# Mutating a minibinder against an SCP2 domain protein

The target is an SCP2 sterol-binding domain-containing protein from Actinomycetota. The site lies toward the C-terminal end of the sequence shown, where helices, loops and a short strand form a surface of mixed nonpolar and polar character.

Target sequence: MDLQYIKHYIAALPAMAQPHQEKIRGRDGTIKLAVGEAGTYMVTLRDGVVATEEGDGSADVTVRMSPQDFTKLTNGTLNVLAAAALGRIRFEGDMSLLIQLRAAFEG

The starting design, a helical minibinder of 82 residues: LKEVMEYVRKAIKAAEEDDVDYLERSAKESPSQFAALLIEYYVKFRYNKKKKPTEEQIRAGKKMLIELLEEILESLEEEEAN

A model of the two together, with the target as the first chain:
Amino acid sequence: MDLQYIKHYIAALPAMAQPHQEKIRGRDGTIKLAVGEAGTYMVTLRDGVVATEEGDGSADVTVRMSPQDFTKLTNGTLNVLAAAALGRIRFEGDMSLLIQLRAAFEG
Amino acid sequence: LKEVMEYVRKAIKAAEEDDVDYLERSAKESPSQFAALLIEYYVKFRYNKKKKPTEEQIRAGKKMLIELLEEILESLEEEEAN
């Protein structure tokens, strides 16, 4: 299990999101990513800009998953909807931000 | 797995039939938190008294819910096959 890989990947999210600023613009909010023993991360979206910081604060929506499932997500091998539907990915709070982001990228 | 798939199939049918009462009641007892959250989001949107949606918005929201539930079912079928 490569916890440093997960931390590095999440730290890179701002750069990975930059080309998609126009799709993200107008969908402001805070997402908390709880990735088991890899830690908890606060992801903020504001005016198309994504920022990340390790922390456990207040968020509009919280997404919880194992480090193993997160790694599969990053490399495209996770059956995301099945994992979510079966409870391996758990959600708390207001789903509106996630639904809006998915809709923007599915277009 | 099969219990979740059966629930999702019923939810798709209920959404297609515009049976919002069933969608709301069944979400409270859903075997899938994720599916229930999607359904609850749609129901809250549909009956929002402060920001009442237009008929066009309701139709679009229902279409999106059905498409998401269908994708979930397809993903679960793939998981079962593996």

Every structure and binding outcome described here is computed, not measured. Each mutant is made from the best design so far, called the incumbent, and compared with it. Asn79 and all residues named with a number of 81 or above belong to the target; the others, including Glu79, belong to the binder.

## The binder's fourth helix

What happens when binder Glu79 is mutated to Ile? The glutamate hydrogen bonds to target Asn79, rests against Ala82 and forms a salt bridge with Arg88. The mutant is about as good a predicted binder as the starting design, which remains the incumbent. Isoleucine keeps only the Ala82 contact, and binder Ser75 loses touch with Leu81. The glutamate's polar interactions seem to add little, perhaps because water competes for them.

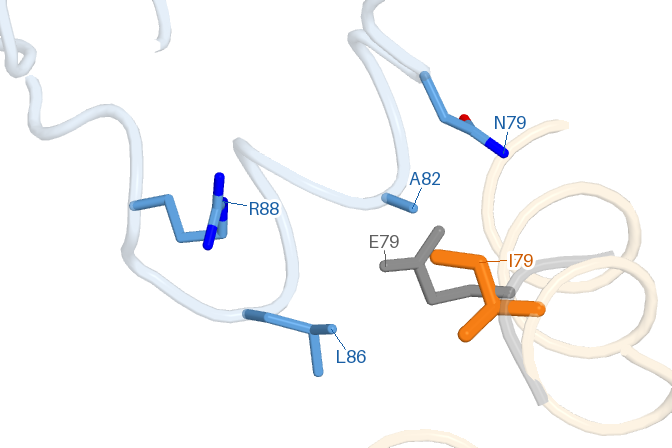
Glu79 to Ile, with the old side chain in gray, the new one in orange, and target Asn79, Ala82, Leu86 and Arg88 in blue. The close-ups each come from a single predicted structure, whose polar contacts are dashed; the text follows the consensus of the predictions, so the two can differ.

How does Ser75 to Thr fare? The serine lies against target Leu81 and Ala82, and its backbone hydrogen bonds to Asn79. This mutation gives a poorer predicted binder. Threonine touches Asn79 and Ala82 but lacks the hydrogen bond, and Leu81 now meets binder Glu71 instead. The branched side chain may keep the helix from settling as closely.

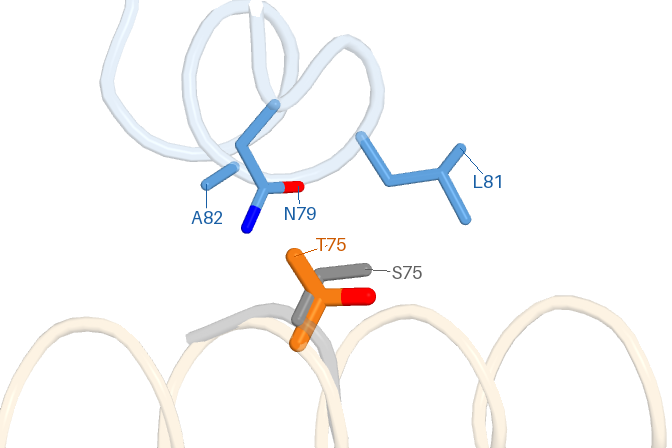
Ser75 to Thr beside target Asn79, Leu81 and Ala82.

What about Ser75 to Leu, at the same spot against Asn79, Leu81 and Ala82? The mutant is a poorer predicted binder. Leucine touches only Leu81, which binder Glu71 also reaches. Binder Glu79 leaves Ala82, while Leu38 and Met64 part from target Ile99. Such distant losses suggest that the added bulk shifts the whole binder.

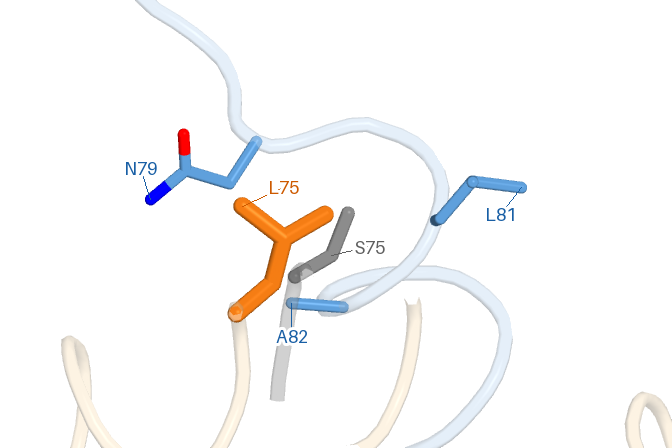
Ser75 to Leu, shown with target Asn79, Leu81 and Ala82.

And what does Ser75 to Trp do among those same neighbours? It too makes a poorer predicted binder. Tryptophan lies on Asn79 and Ala82 without the backbone hydrogen bond, and Glu71 again picks up Leu81. Binder Val4, Leu76 and Glu79 lose target Leu86, Ala85 and Ala82, respectively. Together, these replacements imply that there is little spare room at position 75.

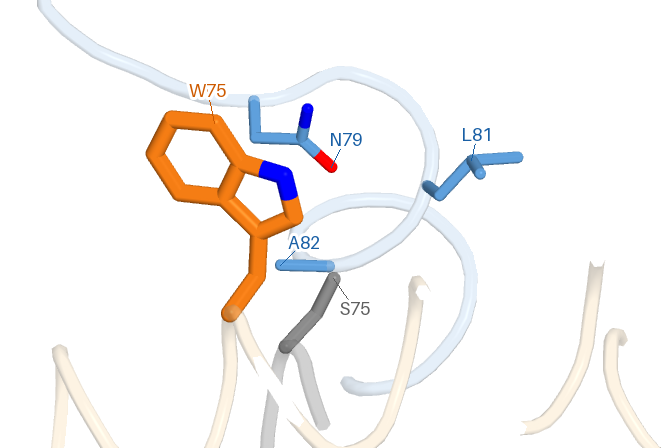
Target Asn79, Leu81 and Ala82 around the Ser75 to Trp mutation.

## Around target Ala85 and the neighbouring strand

What comes of combining Leu37 to Tyr with Glu79 to Leu? Leu37, in the binder's third helix, sits against target Phe91 and Met95, while Glu79 meets Asn79, Ala82 and Arg88. The double mutant is a poorer predicted binder. Tyr37 keeps Met95 and trades Phe91 for a hydrogen bond to the backbone of target Gly93. Leu79 only grazes Asn79, Ala82 and Leu86, and binder Leu68 loses Arg102. Since isoleucine is tolerated at position 79, the tyrosine is a plausible cause, but neither mutation is tested alone.

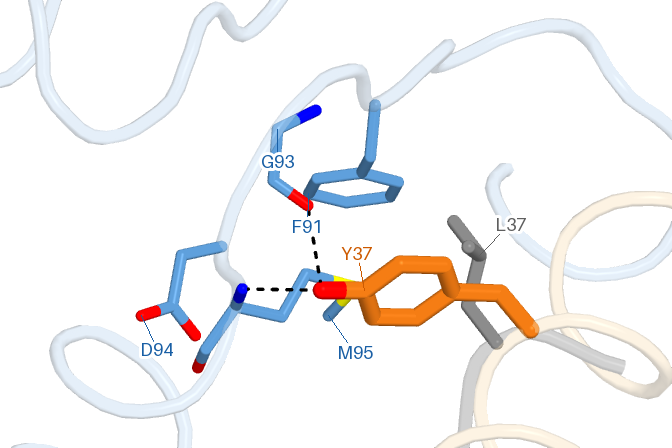
Leu37 to Tyr near target Phe91, Gly93, Asp94 and Met95.

How does the interface respond to Leu76 to Phe? This leucine in the fourth helix covers a nonpolar patch made of target Ala82, Ala85 and Leu86. The result is a far poorer predicted binder. The mutant cannot be placed reliably on the target, so its contacts are unknown. A rigid aromatic ring may be too large for the space that leucine fills.

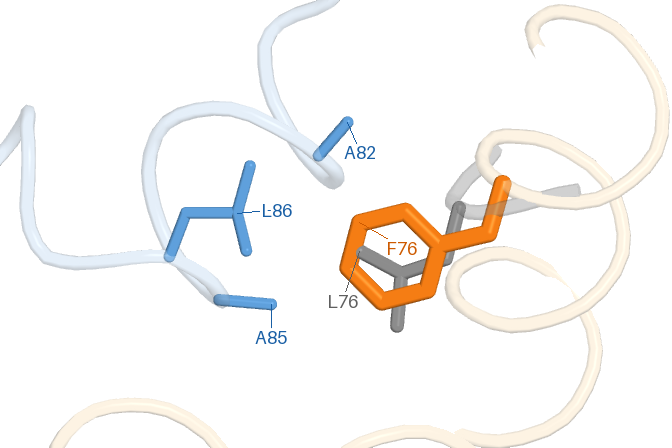
Leu76 to Phe with target Ala82, Ala85 and Leu86.

What is the effect of Gln33 to Leu? Near the start of the third helix, the glutamine hydrogen bonds to the backbone of Phe91 in the target's strand. With leucine there, the design is a poorer predicted binder. The new residue finds no lasting partner, binder Leu37 loses Met95, and Leu38 and Met64 lose Ile99. A hydrocarbon side chain cannot make the hydrogen bond, which probably helps align this helix.

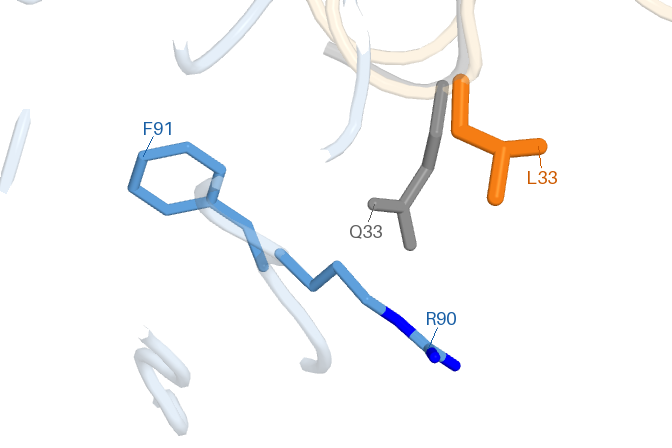
Gln33 to Leu next to target Arg90 and Phe91.

What follows from mutating Phe34 to Glu? The ring projects from the third helix into a cluster of target Leu81, Ala84, Ala85, Phe91 and Met95. This mutant is a much poorer predicted binder, with no dependable bound arrangement. The likely reason is that glutamate gives up broad nonpolar packing and brings a charge into surroundings that cannot compensate for it.

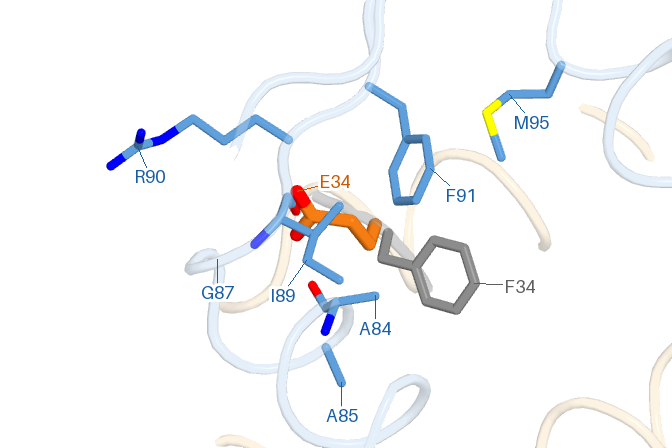
Phe34 to Glu among target residues including Ala84, Ala85, Phe91 and Met95.

What does Ser32 to Pro do in the loop before the third helix? The serine touches target Ala85 and hydrogen bonds to its backbone. A far poorer predicted binder results. Proline makes no consistent contact with the target, and binder Phe34, Leu37 and Leu38 lose Ala85, Met95 and Ile99, respectively. Proline has no hydrogen bond donor and restricts the backbone, either of which could unsettle the helix that follows.

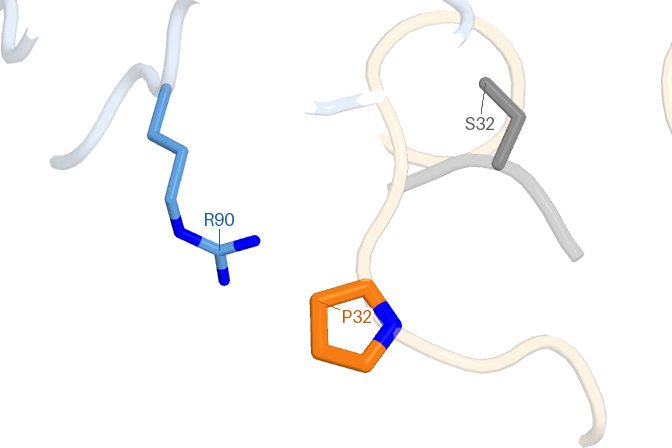
Ser32 to Pro near target Arg90, with the old binder laid onto the new pose.

How do Leu1 to Phe and Leu76 to Phe behave together? Leu1, at the binder's N terminus, touches target Leu86, and Leu76 covers Ala82, Ala85 and Leu86. The pair makes a far poorer predicted binder, whose position on the target is too uncertain to describe. Phe76 alone causes a similar setback, so little can be concluded about Phe1.

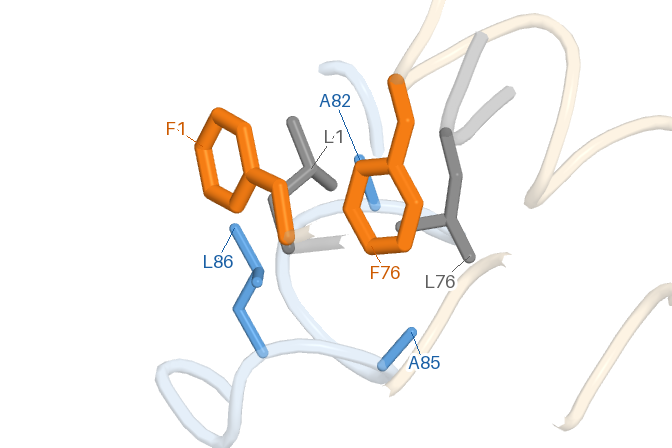
Leu76 to Phe and Leu1 to Phe beside target Ala82, Ala85 and Leu86.

What happens with Phe34 to Gly? This removes the side chain that contacts target Leu81, Ala84, Ala85, Phe91 and Met95. The mutant is a far poorer predicted binder, and no trustworthy model of the complex emerges. Glycine adds no charge, so lost packing may be the problem it shares with glutamate, although it can also destabilize a helix.

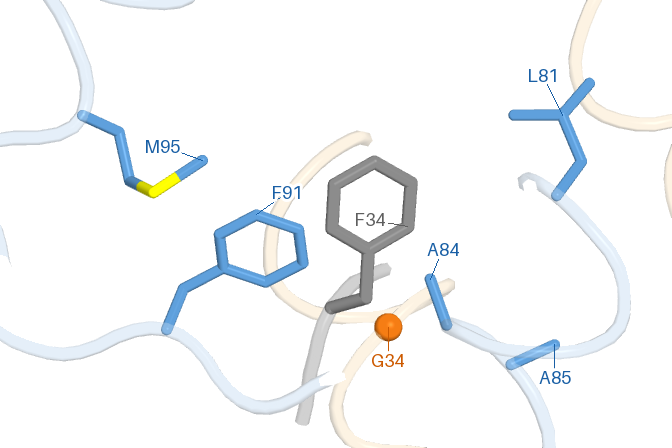
Phe34 to Gly, with target Leu81, Ala84, Ala85, Phe91 and Met95.

## The target surface from Leu81 to Arg102

How does Tyr41 to Leu compare with the incumbent? Farther along the third helix, the tyrosine leans on target Ser96 and Ile99. The two designs are comparable predicted binders, so the starting design stays. Leucine contacts Met95 and Ser96, while binder Met64 loses Ile99 and Leu68 loses Arg102. Apparently neither the ring nor its hydroxyl is essential here.

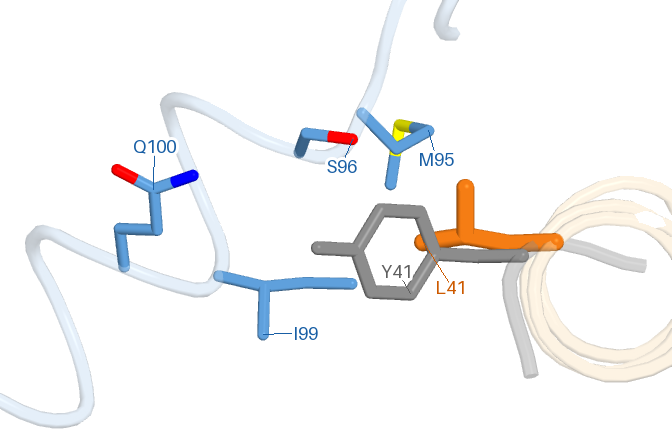
Tyr41 to Leu near target Met95, Ser96, Ile99 and Gln100.

What comes of pairing Phe34 to Leu with Leu68 to Phe? Phe34 sits among target Leu81, Ala84, Ala85, Phe91 and Met95, and Leu68, in the fourth helix, touches Arg102. The double mutant is a better predicted binder and becomes the incumbent. Leu34 retains Ala84, Ala85 and Phe91, while Phe68 reaches Leu81 as well as Arg102. Moving bulk from one helix to the other may improve the fit while keeping position 34 nonpolar, but neither mutation can be credited separately.

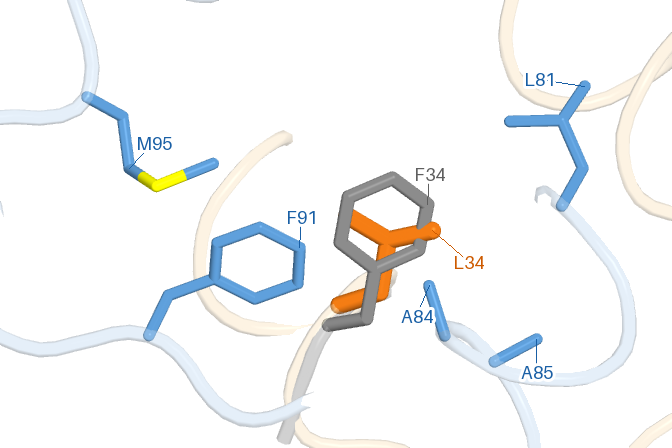
Phe34 to Leu among target Leu81, Ala84, Ala85, Phe91 and Met95.

With Leu34 and Phe68 in place, what does Ser75 to Ala do? The serine still touches target Leu81 and Ala82 and bonds to Asn79 through its backbone. The mutant is a similarly good predicted binder, and the incumbent keeps its serine. Alanine preserves all of these interactions. Set beside threonine, leucine and tryptophan, this suggests that small size matters more than the hydroxyl.

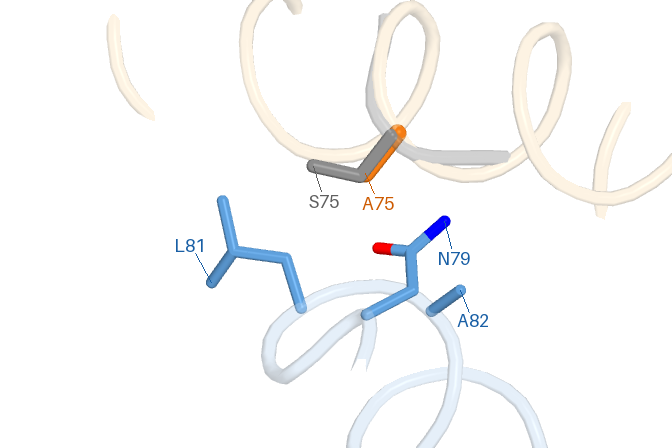
Ser75 to Ala beside target Asn79, Leu81 and Ala82.

How does Leu37 to Asn turn out? The leucine lies against target Phe91 and Met95. Replacing it yields a poorer predicted binder. Asparagine holds on to Met95 alone, and binder Leu34 also loses Phe91. A polar amide probably suits this nonpolar surface less well, and the earlier tyrosine at this position likewise fails to pack against Phe91.

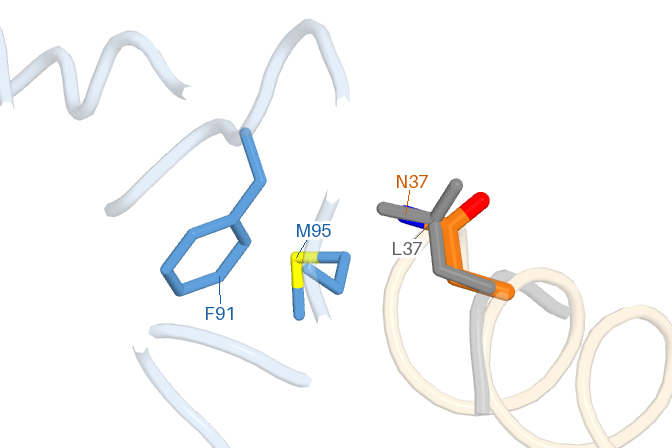
Leu37 to Asn with target Phe91 and Met95.

## Binder loops facing target Ala85 and Leu86

What is the effect of Leu1 to Met? The N-terminal leucine rests on target Leu86. This mutant is a better predicted binder, so Met1 joins Leu34 and Phe68 in the incumbent. Methionine touches the same Leu86, and binder Leu34 loses Phe91, so the contacts do not explain the gain. The flexible, unbranched side chain may simply adapt more easily to this edge of the site.

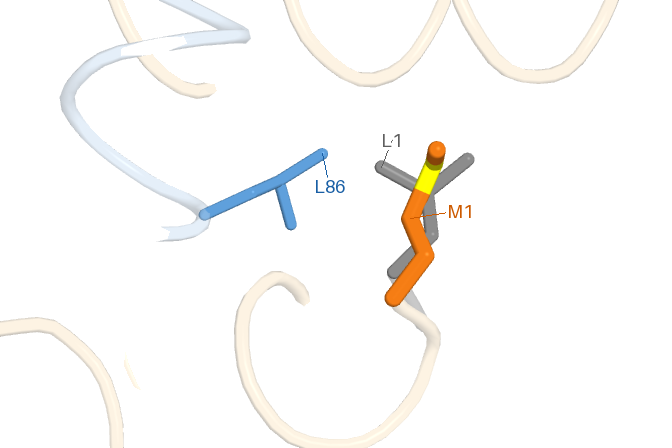
Leu1 to Met next to target Leu86.

What does Ser32 to Pro do in this background? Here the serine hydrogen bonds to the backbone of target Ala85. Once again the mutant is a far poorer predicted binder, and it is set aside. Proline has no stable contact with the target. Binder Leu34 gains a hydrogen bond between its backbone and that of Ala84 but leaves Ala85, Gln33 loses its bond to Phe91, and Leu37 loses Met95. Disruption in both backgrounds suggests that this loop helps position the third helix.

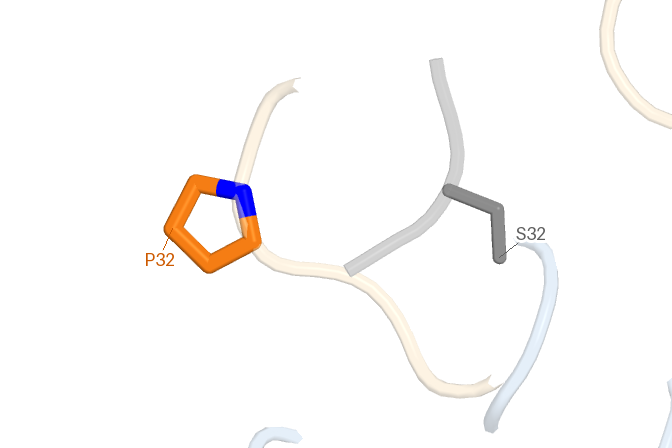
Ser32 to Pro, with the old binder superimposed on the new pose and no target residue near enough to draw.

## The whole interface

The best design overall carries Leu1 to Met, Phe34 to Leu and Leu68 to Phe, and is a far better predicted binder than the starting design.

Its sequence: MKEVMEYVRKAIKAAEEDDVDYLERSAKESPSQLAALLIEYYVKFRYNKKKKPTEEQIRAGKKMLIEFLEEILESLEEEEAN

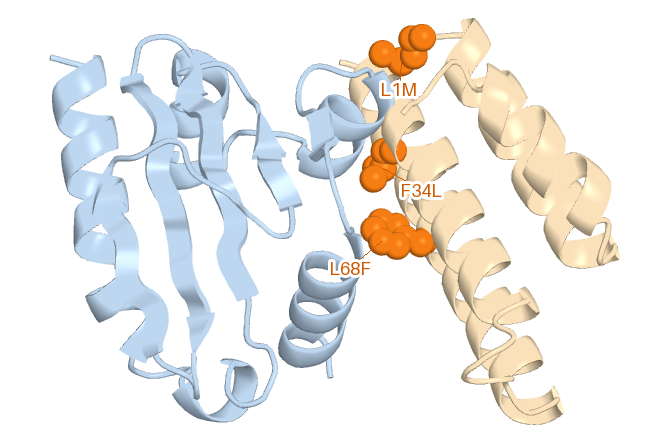
The final complex, with the target in pale blue, the binder in pale orange and the side chains that differ from the start as orange spheres.

What does this target want from a binder? The predictions favor nonpolar side chains of carefully matched size. In the confidently modelled final complex, binder Leu34 covers target Ala84 and Ala85, Leu37 covers Phe91 and Met95, and Leu76 covers Ala82, Ala85 and Leu86. Met1 and Val4 also meet Leu86, with methionine favored over leucine at the terminus. Leu38 and Tyr41 reach Ile99. Phe68, favored in combination with Leu34, lies against Arg102, though it no longer touches Leu81.

The predictions also favor hydrogen bonds to the target's backbone, from binder Ser32 to Ala85 and from Gln33 to Phe91, and a small serine or alanine at position 75, whose backbone bonds to target Asn79. Binder Glu71 forms a salt bridge with Arg102 but sits near the like charge of Glu106, and its contribution is untested. Positions 41 and 79 appear more forgiving, accepting leucine and isoleucine respectively.

For predicted binding, the changes to avoid are proline at 32, leucine in place of the glutamine at 33, glutamate or glycine at 34, a polar residue such as asparagine at 37, added bulk at 75 and phenylalanine at 76.